The starting design is an antibody Fv, made of heavy (HC) and light (LC) variable domains, with no reliably predicted position on its target, a putative TorD chaperone from Luteococcus. Every structure and binding outcome here is computed, and none comes from an assay.

Target: MSVETDEEGMARSAAALRVLSTFVSAPAKAEVLDRIRSAEWLEGWPMERTEVCRAGLDLWARSAEVGEDADAVAADHARLVGGPGRVAVHPYESVHRSVEGLLFDEQTLEVRAAYAEFGLAAPHLNRAPDDHLSLELEFVAKLSERWLDATTDQERMRLASGRERFLAEHLLQWGPNFFDALGRDAGTHFHHGLALLGVDTLVQLGAGAQP

Starting design: VH: DVQLQESGPSLVKPSQTLSLTCSVTGDSVLAMRSSWIRKFPGNRLEYMGYVSFLGNIYYNPSLKSRISITRDTSKNQYYLDLNSVTTEDTATYYCANPQDDYWGQGTLVTVSA VL: DIVLTQSPATLSVTPGNSVSLSCRASQSVDDRLHWYQQKSHESPRLLIKFVTMLESGIPSRFSGSGSGTDFTLSINSVETEDFGMYFCQQDYDGVGTFGGGTKLEIK

Structure prediction before any mutation:
């Protein structure tokens, strides 16, 4: 398998993961929403076109067709993941995986340690949990980008190993189920499409990580 | 336009398995919460189960020992099997994605000796 | 199981008047309460999701309110096409459950 093929896959997944992280973290604003639902932008989506991927992109096109504006998307984001208050789908790993469904549990500390291994930290350390889905998605994207920029085989191997371990032990343990629930509860075609793109991207990453 | 259509027998004998097919056009079964819902005589509705986008399957606990829901992405169909039926299973059966307001026309299945 | 109790079972109304339909849950379902309409010989139709979110294409004379265990569907100035069955549905727990329905009929 050529280095160029690996580099392309790493670059494509990093780009997709950053888009997913962005819209999990905050609602799309009007200018961004118009751009990302445009035909040109959708044709440039970085992941391989599976049936689920195409359905997600079609939902973003449909979001534009039915006139979902920035206010509708923001209200839906707040109800789904953003808060304040109770949300439909809790965006923290520890809530999905701990026995009691609590924030700041075992998974939060494991995630913090994984970030620290690569010199990274959550932006609101000790004020918000480290295991927010948007941060986990961004971490994998950052490791992928660093892999592309690495100048030694040893550094590339360390980055690839850390990325694979984090996917297997954290992001893939709950991320696909998060997006599955997000799609169930979405009130807009925009967030329904985000959910399908999220499931598809993470499933594709899991398939590439198989031994 | 998304369309759902139920097909299968209208008459099933007690103790047999009721098997229904939902054929989907206009969208992929992978992009919907593929559900089975039934309406009993007397207008009582029961959510029987669904397949999530990820492929996870959820059943009504009252049916869990008798029900199977599966899908075939190559045919864009999903299926209901309900084992060991009794006359109490006589109902109109709908395939649906109720969250997005897609419903089949419904098919009446009568369970009778 | 979460039981949804709808009242009244039958509601007779003259077109042009306003009505409210009640749905009570046996335990809190937070905001996971949805409303459906079913007319004779038709499939169900989604009206409102998550208590207050009016589905696209549904007239603005329909609205929902409530929280926790007590929910209301309101129809302002009932029209002749509004007669039929109305069901509440929760999906807070499991696959969810439906209420027993309210029949809205002409007085």
């Amino acid at each position: 398998m050529s280095v160029e093929t690996d580099e392309e896959g790493m670059a494509r997944s990093a780009a997709a993961l950053r888009v997913l992280s962005t819209f999990v973290s905050a609602p799309a604003k009007a200018e961004v929403l118009d751009r990302i639902r445009s035909a040109e932008w959708l044709e440039g989506w970085p992941m391989e076109r599976t049936e689920v991927c195409r359905a997600g992109l079609d939902l973003w096109a449909r979001s534009a067709e039915v006139g979902e504006d920035a206010d509708a998307v923001a209200a839906d984001h707040a109800r789904l993941v953003g808060g304040p208050g109770r949300v439909a789908v809790h965006p923290y790993e520890s809530v999905h995986r701990s026995v009691e469904g609590l924030l700041f549990d075992e998974q939060t500390l494991e995630v913090r340690a994984a970030y620290a291994e690569f010199g990274l930290a959550a932006p609101h350390l000790n004020r918000a949990p480290d295991d927010h889905l948007s941060l986990e998605l961004e971490f994998v994207a950052k490791l992928s980008e660093r892999w592309l920029d690495a100048t030694t085989d040893q550094e590339r191997m360390r980055l690839a190993s850390g990325r694979e371990r984090f996917l297997a032990e954290h992001l893939l343990q709950w991320g696909p189920n998060f997006f599955d629930a997000l799609g169930r509860d979405a009130g807009t075609h925009f967030h329904h499409g985000l959910a399908l793109l999220g499931v598809d991207t993470l499933v594709q990453l899991g398939a590439g990580a198989q031994p | 336009d998304v369309q759902l259509q139920e097909s299968g027998p209208s008459l099933v004998k007690p103790s047999q398995t009721l098997s229904l097919t939902c054929s989907v056009t206009g969208d992929s079964v992978l992009a919907m919460r593929s559900s089975w819902i039934r309406k009993f005589p007397g207008n009582r509705l029961e959510y029987m189960g669904y397949v999530s986008f990820l492929g996870n399957i959820y059943y009504n606990p009252s049916l869990k020992s008798r029900i199977s829901i599966t899908r075939d992405t190559s045919k864009n169909q999903y299926y209901l099997d309900l084992n060991s039926v009794t006359t109490e299973d006589t109902a109109t059966y709908y395939c649906a994605n109720p969250q997005d307001d897609y419903w089949g026309q419904g098919t009446l299945v009568t369970v009778s000796a | 199981d979460i039981v949804l109790t709808q009242s009244p079972a039958t509601l007779s109304v003259t077109p042009g008047n306003s009505v409210s339909l009640s749905c009570r849950a046996s335990q809190s379902v937070d905001d996971r309460l949805h409303w459906y309409q079913q007319k004779s010989h038709e499939s169900p139709r989604l009206l409102i999701k998550f208590v207050t979110m009016l589905e696209s294409g549904i007239p603005s004379r329909f609205s929902g309110s409530g929280s926790g265990t007590d929910f209301t569907l309101s129809i302002n100035s009932v029209e002749t096409e509004d007669f039929g069955m109305y069901f509440c549905q929760q999906d807070y727990d499991g696959v969810g459950t439906f209420g027993g329905g309210t029949k809205l009929e002409i007085k």

Numbering runs sequentially along each chain, and residues without HC or LC belong to the target. Each candidate is compared with the reference, the best design so far.

## Candidate 1

What is the effect of lysine in place of HC Ser52 (CDR-H2), with tyrosine in place of LC Asp31 (CDR-L1)? Neither original residue has dependable contacts.

Predicted binding suffers. The pose remains uncertain, so contacts cannot explain why.

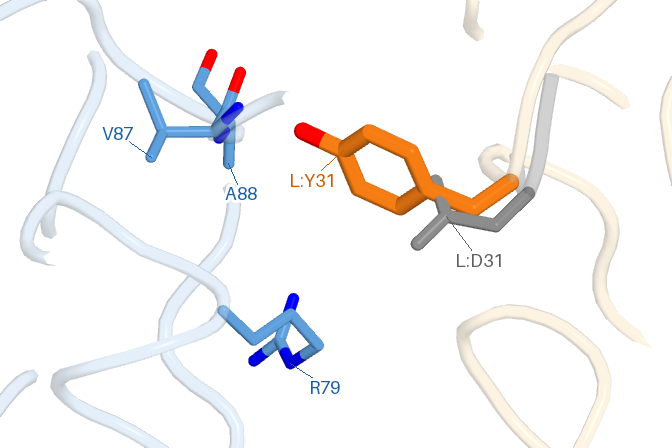
Tyrosine in place of LC Asp31, with the old side chain gray, the new one orange, and target Arg79, Val87 and Ala88 blue. The close-ups each come from a single predicted structure, whose polar contacts are dashed; the text follows the consensus of the predictions, so the two can differ.

## Candidate 2

Does glutamate in place of LC Met53, a CDR-L2 residue with no established partner, disrupt association?

Yes, association is predicted to weaken. The mutation puts a charge on a hydrophobic position, but without a settled pose the cause is unclear.

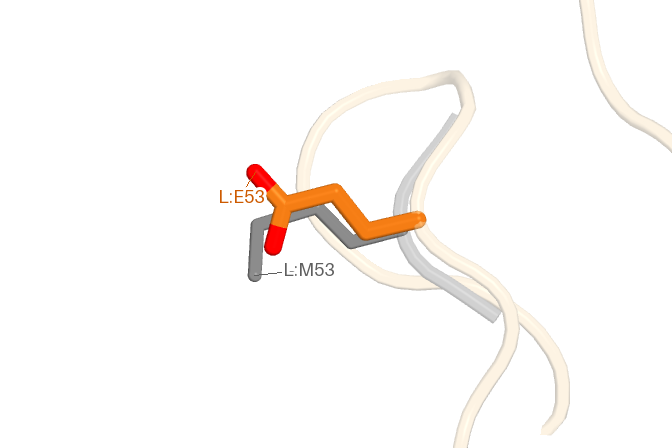
Glutamate in place of LC Met53, with the old binder laid onto the new pose and no target residue near enough to draw.

## Candidate 3

Can I order glutamine in place of HC Leu54 without losing binding? This CDR-H2 leucine has no reliable contacts so far.

No, predicted binding drops. The polar replacement leaves the placement unresolved, with no contacts to interpret.

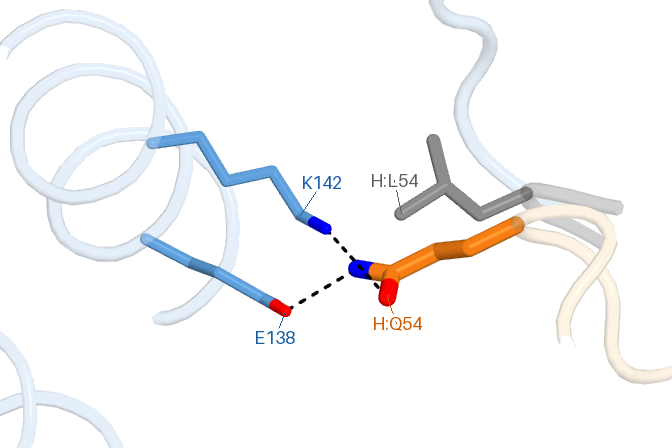
Glutamine in place of HC Leu54 near Glu138 and Lys142, with the old binder laid onto the new pose.

## Candidate 4

How does binding respond to serine in place of LC Asp30 and tryptophan in place of LC Arg32? Both charged residues lie in CDR-L1, their partners unknown.

Computed binding worsens. No trustworthy pose emerges, and the two effects cannot be separated. The starting design remains the reference.

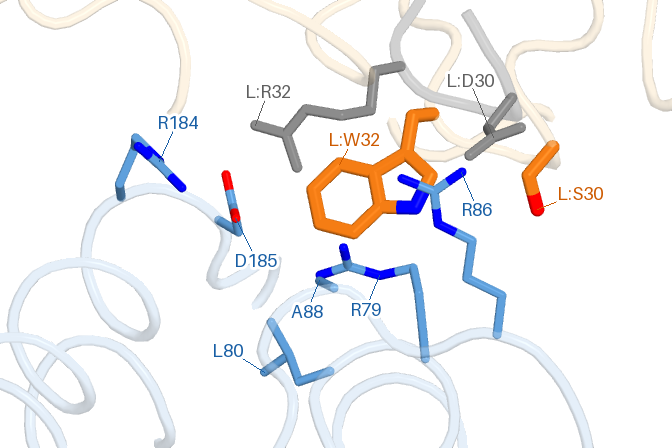
Serine in place of LC Asp30 and tryptophan in place of LC Arg32, with Arg79, Arg86, Arg184 and Asp185.

## Candidate 5

Does tyrosine in place of LC Asp30, still without a known partner, disrupt association?

No, association is predicted to improve, and this candidate becomes the reference. A well-defined pose appears, with LC Tyr30 against Arg86. An aromatic ring can lie along an arginine and attract its positive charge, which may help anchor the loop.

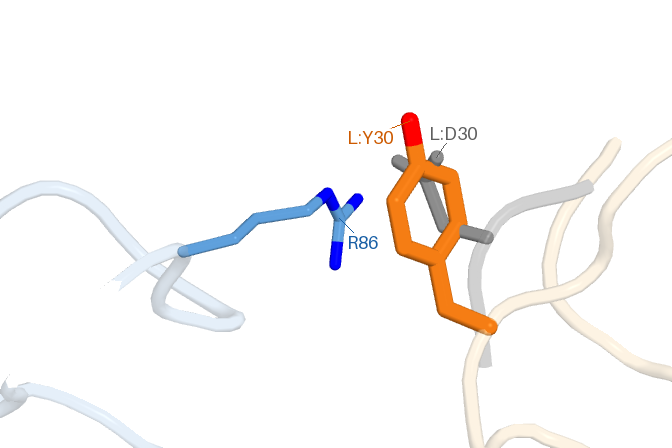
Tyrosine in place of LC Asp30, with Arg86.

## Candidate 6

Is it safe to order glycine in place of HC Leu30 and tyrosine in place of HC Leu54? The first leucine, in CDR-H1, rests on Val52. The second lies against Pro176, Asn177 and Asp180, and its backbone hydrogen-bonds to Asp180.

No, predicted binding falls sharply and the pose becomes uncertain. Glycine removes a hydrophobic side chain, while tyrosine may fit poorly against the helix. Either could be responsible.

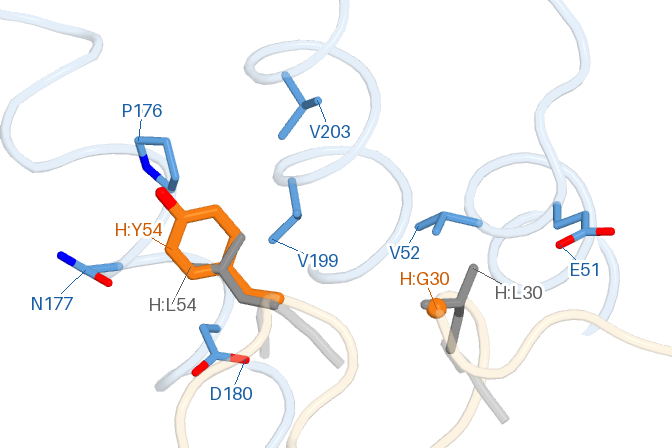
Glycine in place of HC Leu30 and tyrosine in place of HC Leu54, with Val52, Pro176, Asn177 and Asp180.

## Candidate 7

What follows from tyrosine in place of HC Phe53 and alanine in place of HC Leu54? In CDR-H2, the phenylalanine nestles among Asp180, Gly183, His192 and Leu196, beside the leucine's patch around Pro176.

Modelled binding suffers badly, and no dependable pose survives. The added hydroxyl may be hard to bury near Leu196, and alanine may cover too little of the neighbouring patch.

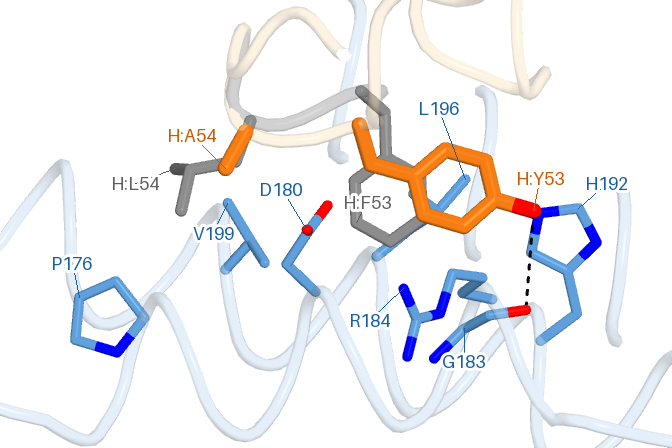
Tyrosine in place of HC Phe53 and alanine in place of HC Leu54, with Pro176, Asp180, His192 and Leu196.

## Candidate 8

Is association disrupted by leucine in place of HC Tyr50 and serine in place of HC Phe53? The CDR-H2 tyrosine hydrogen-bonds to Arg184, and the phenylalanine covers the Leu196 patch.

Yes, the predicted disruption is large, and the placement turns unreliable. Leucine's side chain cannot hydrogen-bond, and serine offers little hydrophobic surface, so both mutations plausibly contribute.

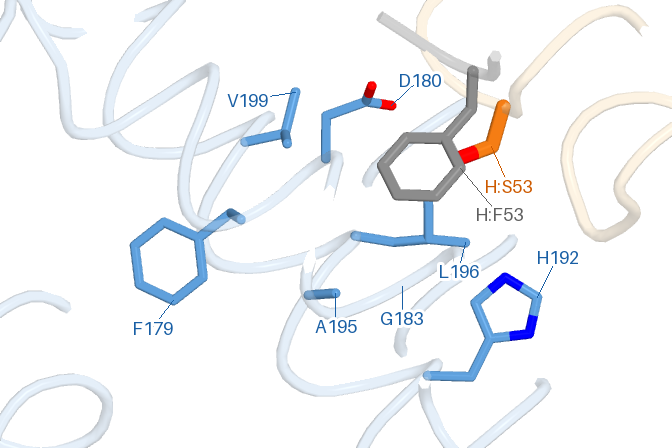
Serine in place of HC Phe53, with Phe179, Asp180, His192 and Leu196.

## Candidate 9

Can I order asparagine in place of HC Ser28 and phenylalanine in place of HC Ser52 without losing binding? The CDR-H1 serine touches and hydrogen-bonds to Glu51, while the CDR-H2 serine hydrogen-bonds to Asp180.

No, binding is expected to drop steeply, with no settled pose. Small hydroxyl side chains suit close approaches to carboxylates. Bulk at HC position 52 may be unwelcome, as lysine there also belonged to a weaker prediction, but neither mutation is tested alone.

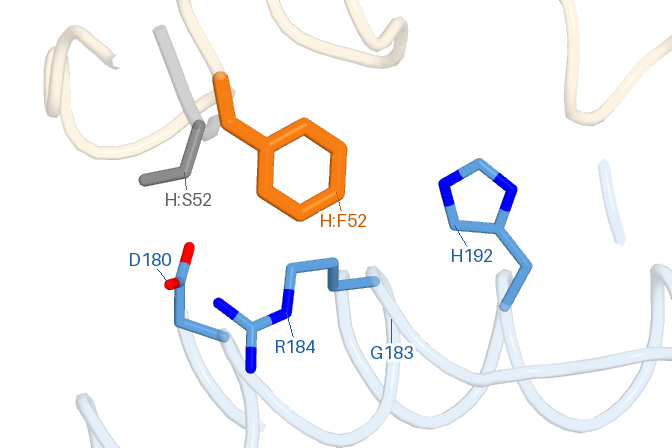
Phenylalanine in place of HC Ser52, with Asp180, Gly183, Arg184 and His192.

## Candidate 10

What is the effect of tyrosine in place of HC Phe53, now with threonine in place of HC Leu54? The original pair covers the surface from Pro176 to Leu196.

Predicted binding is much worse, and the pose is again in doubt. Both replacements add polarity, which this patch may tolerate poorly. Since tyrosine never appears here without a change to HC Leu54, its own cost is unknown.

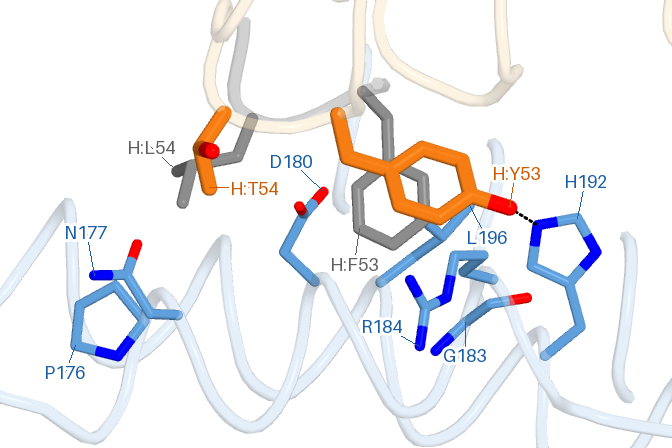
Tyrosine in place of HC Phe53 and threonine in place of HC Leu54, with Pro176, Asn177, Asp180 and Leu196.

## Candidate 11

Do phenylalanine in place of HC Asn56 and tyrosine in place of LC Phe50 disrupt association? The CDR-H2 asparagine hydrogen-bonds to Asn177 and Asp180. The CDR-L2 phenylalanine lies against Arg79, Ala186 and Gly187.

Yes, computed association weakens greatly, leaving no credible pose. Losing the amide's hydrogen bonds is a plausible cause, though the new hydroxyl could also crowd the target's loop. Candidate 5 remains the reference.

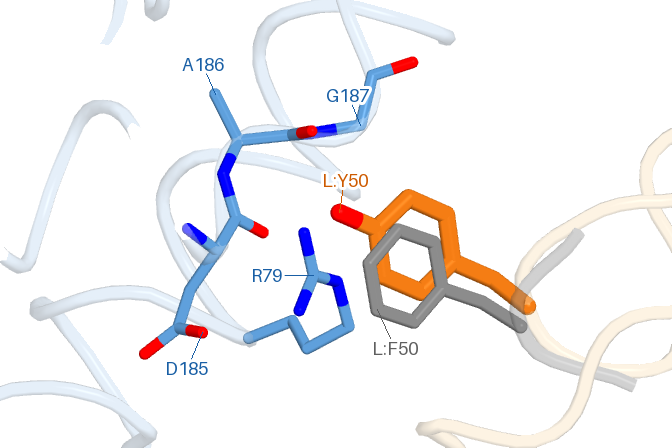
Tyrosine in place of LC Phe50, laid onto the earlier design's pose, with Arg79, Asp185, Ala186 and Gly187.

## Candidate 12

Can I order threonine in place of HC Gln99 and aspartate in place of LC Tyr92 without losing binding? The CDR-H3 glutamine hydrogen-bonds to the backbone of Arg184, and the CDR-L3 tyrosine only grazes Arg86.

Yes, predicted binding improves greatly, and both mutations enter the reference. LC Asp92 forms a salt bridge with Arg86, while HC Thr99 gives up the hydrogen bond and just brushes Arg184. The charge pair is the likelier source of the gain, although it is not isolated.

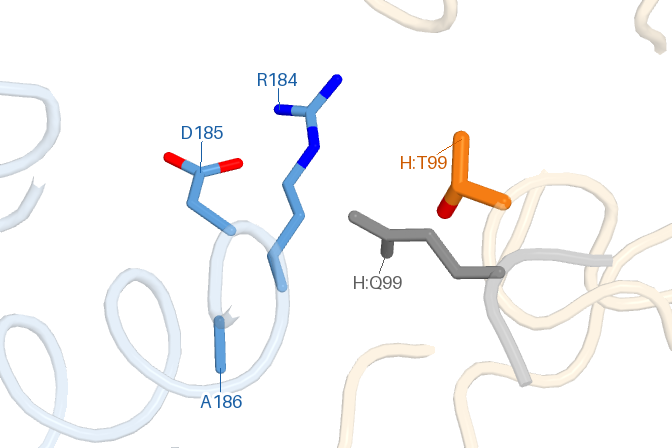
Threonine in place of HC Gln99, with Arg184, Asp185 and Ala186.

## Candidate 13

How does binding respond to glutamate in place of HC Asp27 and alanine in place of LC Val95? The CDR-H1 aspartate skims Ala55, and the CDR-L3 valine has no persistent contact.

Predicted binding is essentially unaltered, so the reference stays. HC Glu27 still skims Ala55, and LC Ala95 finds no lasting partner. These conservative mutations probably involve too little contact to matter.

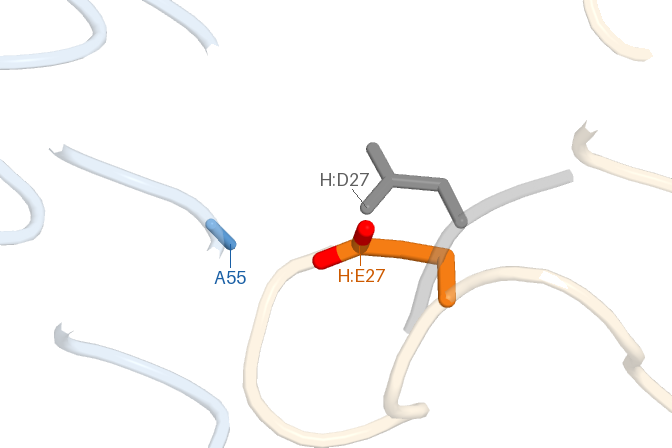
Glutamate in place of HC Asp27, with Ala55.

## Candidate 14

Do tyrosine in place of HC Arg33 and leucine in place of HC Phe53 disrupt association? The CDR-H1 arginine presses against the like-charged Arg184. The phenylalanine touches Gly183, His192 and Leu196, and its backbone hydrogen-bonds to Asp180.

No, association is predicted to be far stronger, and both mutations are kept. HC Tyr33 lies against Asp180, Gly183 and Arg184 and hydrogen-bonds to the backbones of Asp180 and Arg184. HC Leu53 retains the backbone bond and touches Asp180 and Leu196. Nearby, HC Tyr50 now packs against Arg184 and HC Asp100 hydrogen-bonds to His192, while HC Leu54 loses its backbone bond to Asp180.

Exchanging repulsion for packing and hydrogen bonds probably helps, though the credit cannot be divided. In this pairing, HC position 53 needs no aromatic ring.

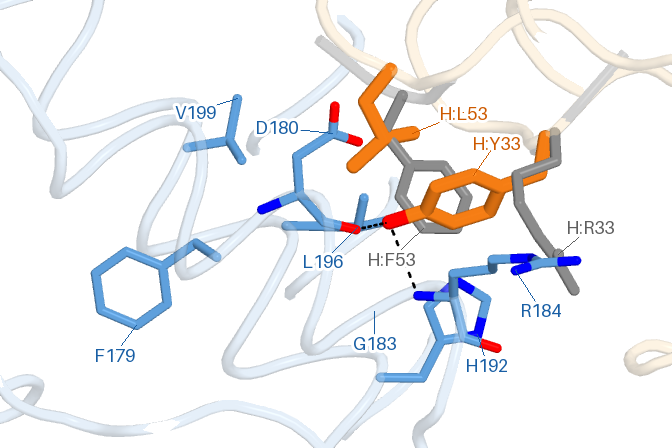
Tyrosine in place of HC Arg33 and leucine in place of HC Phe53, with Asp180, Gly183, Arg184, His192 and Leu196.

## What the target wants

Candidate 14 is the best design overall, with a confidently modelled interface and far better predicted binding than the start. It carries HC Tyr33, HC Leu53, HC Thr99, LC Tyr30 and LC Asp92.

Final design: VH: DVQLQESGPSLVKPSQTLSLTCSVTGDSVLAMYSSWIRKFPGNRLEYMGYVSLLGNIYYNPSLKSRISITRDTSKNQYYLDLNSVTTEDTATYYCANPTDDYWGQGTLVTVSA VL: DIVLTQSPATLSVTPGNSVSLSCRASQSVYDRLHWYQQKSHESPRLLIKFVTMLESGIPSRFSGSGSGTDFTLSINSVETEDFGMYFCQQDDDGVGTFGGGTKLEIK

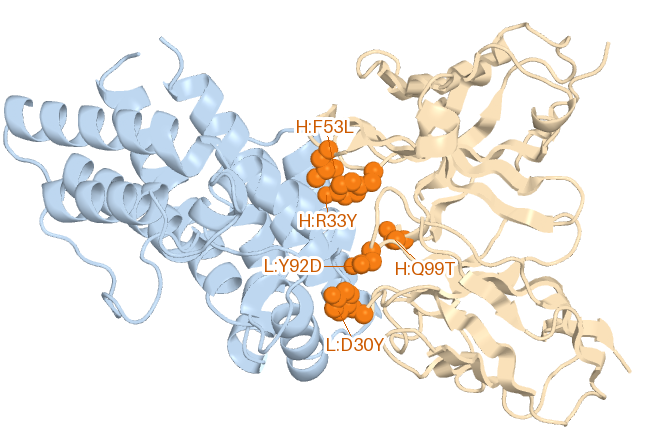
The final complex, with the target pale blue, the binder pale orange and the side chains that differ from the start as orange spheres.

The predictions favor a heavy chain fitted to the helix running from Pro176 to Asp185. HC positions 53 and 54 suit hydrophobic side chains, with leucines covering Leu196 and Pro176. Small polar residues supply hydrogen bonds: HC Ser52 to Asp180, HC Asn56 to Asn177, HC Asp100 to His192 and HC Ser28 to Glu51. Tyrosines at HC positions 33 and 50 both pack and hydrogen-bond around Arg184.

On the light chain, the predictions favor an aromatic ring at position 30 and an acid at position 92, both meeting Arg86. LC Phe50 and LC Met53 cover Gly187, and LC Arg32 pairs with Asp185 despite lying near Arg79 and Arg184.

They argue against positive charge at HC position 33, bulky replacements for the small hydrogen-bonding residues, and polar or undersized side chains at HC positions 53 and 54. Most of these cautions rest on paired mutations, so they are less certain for any single position.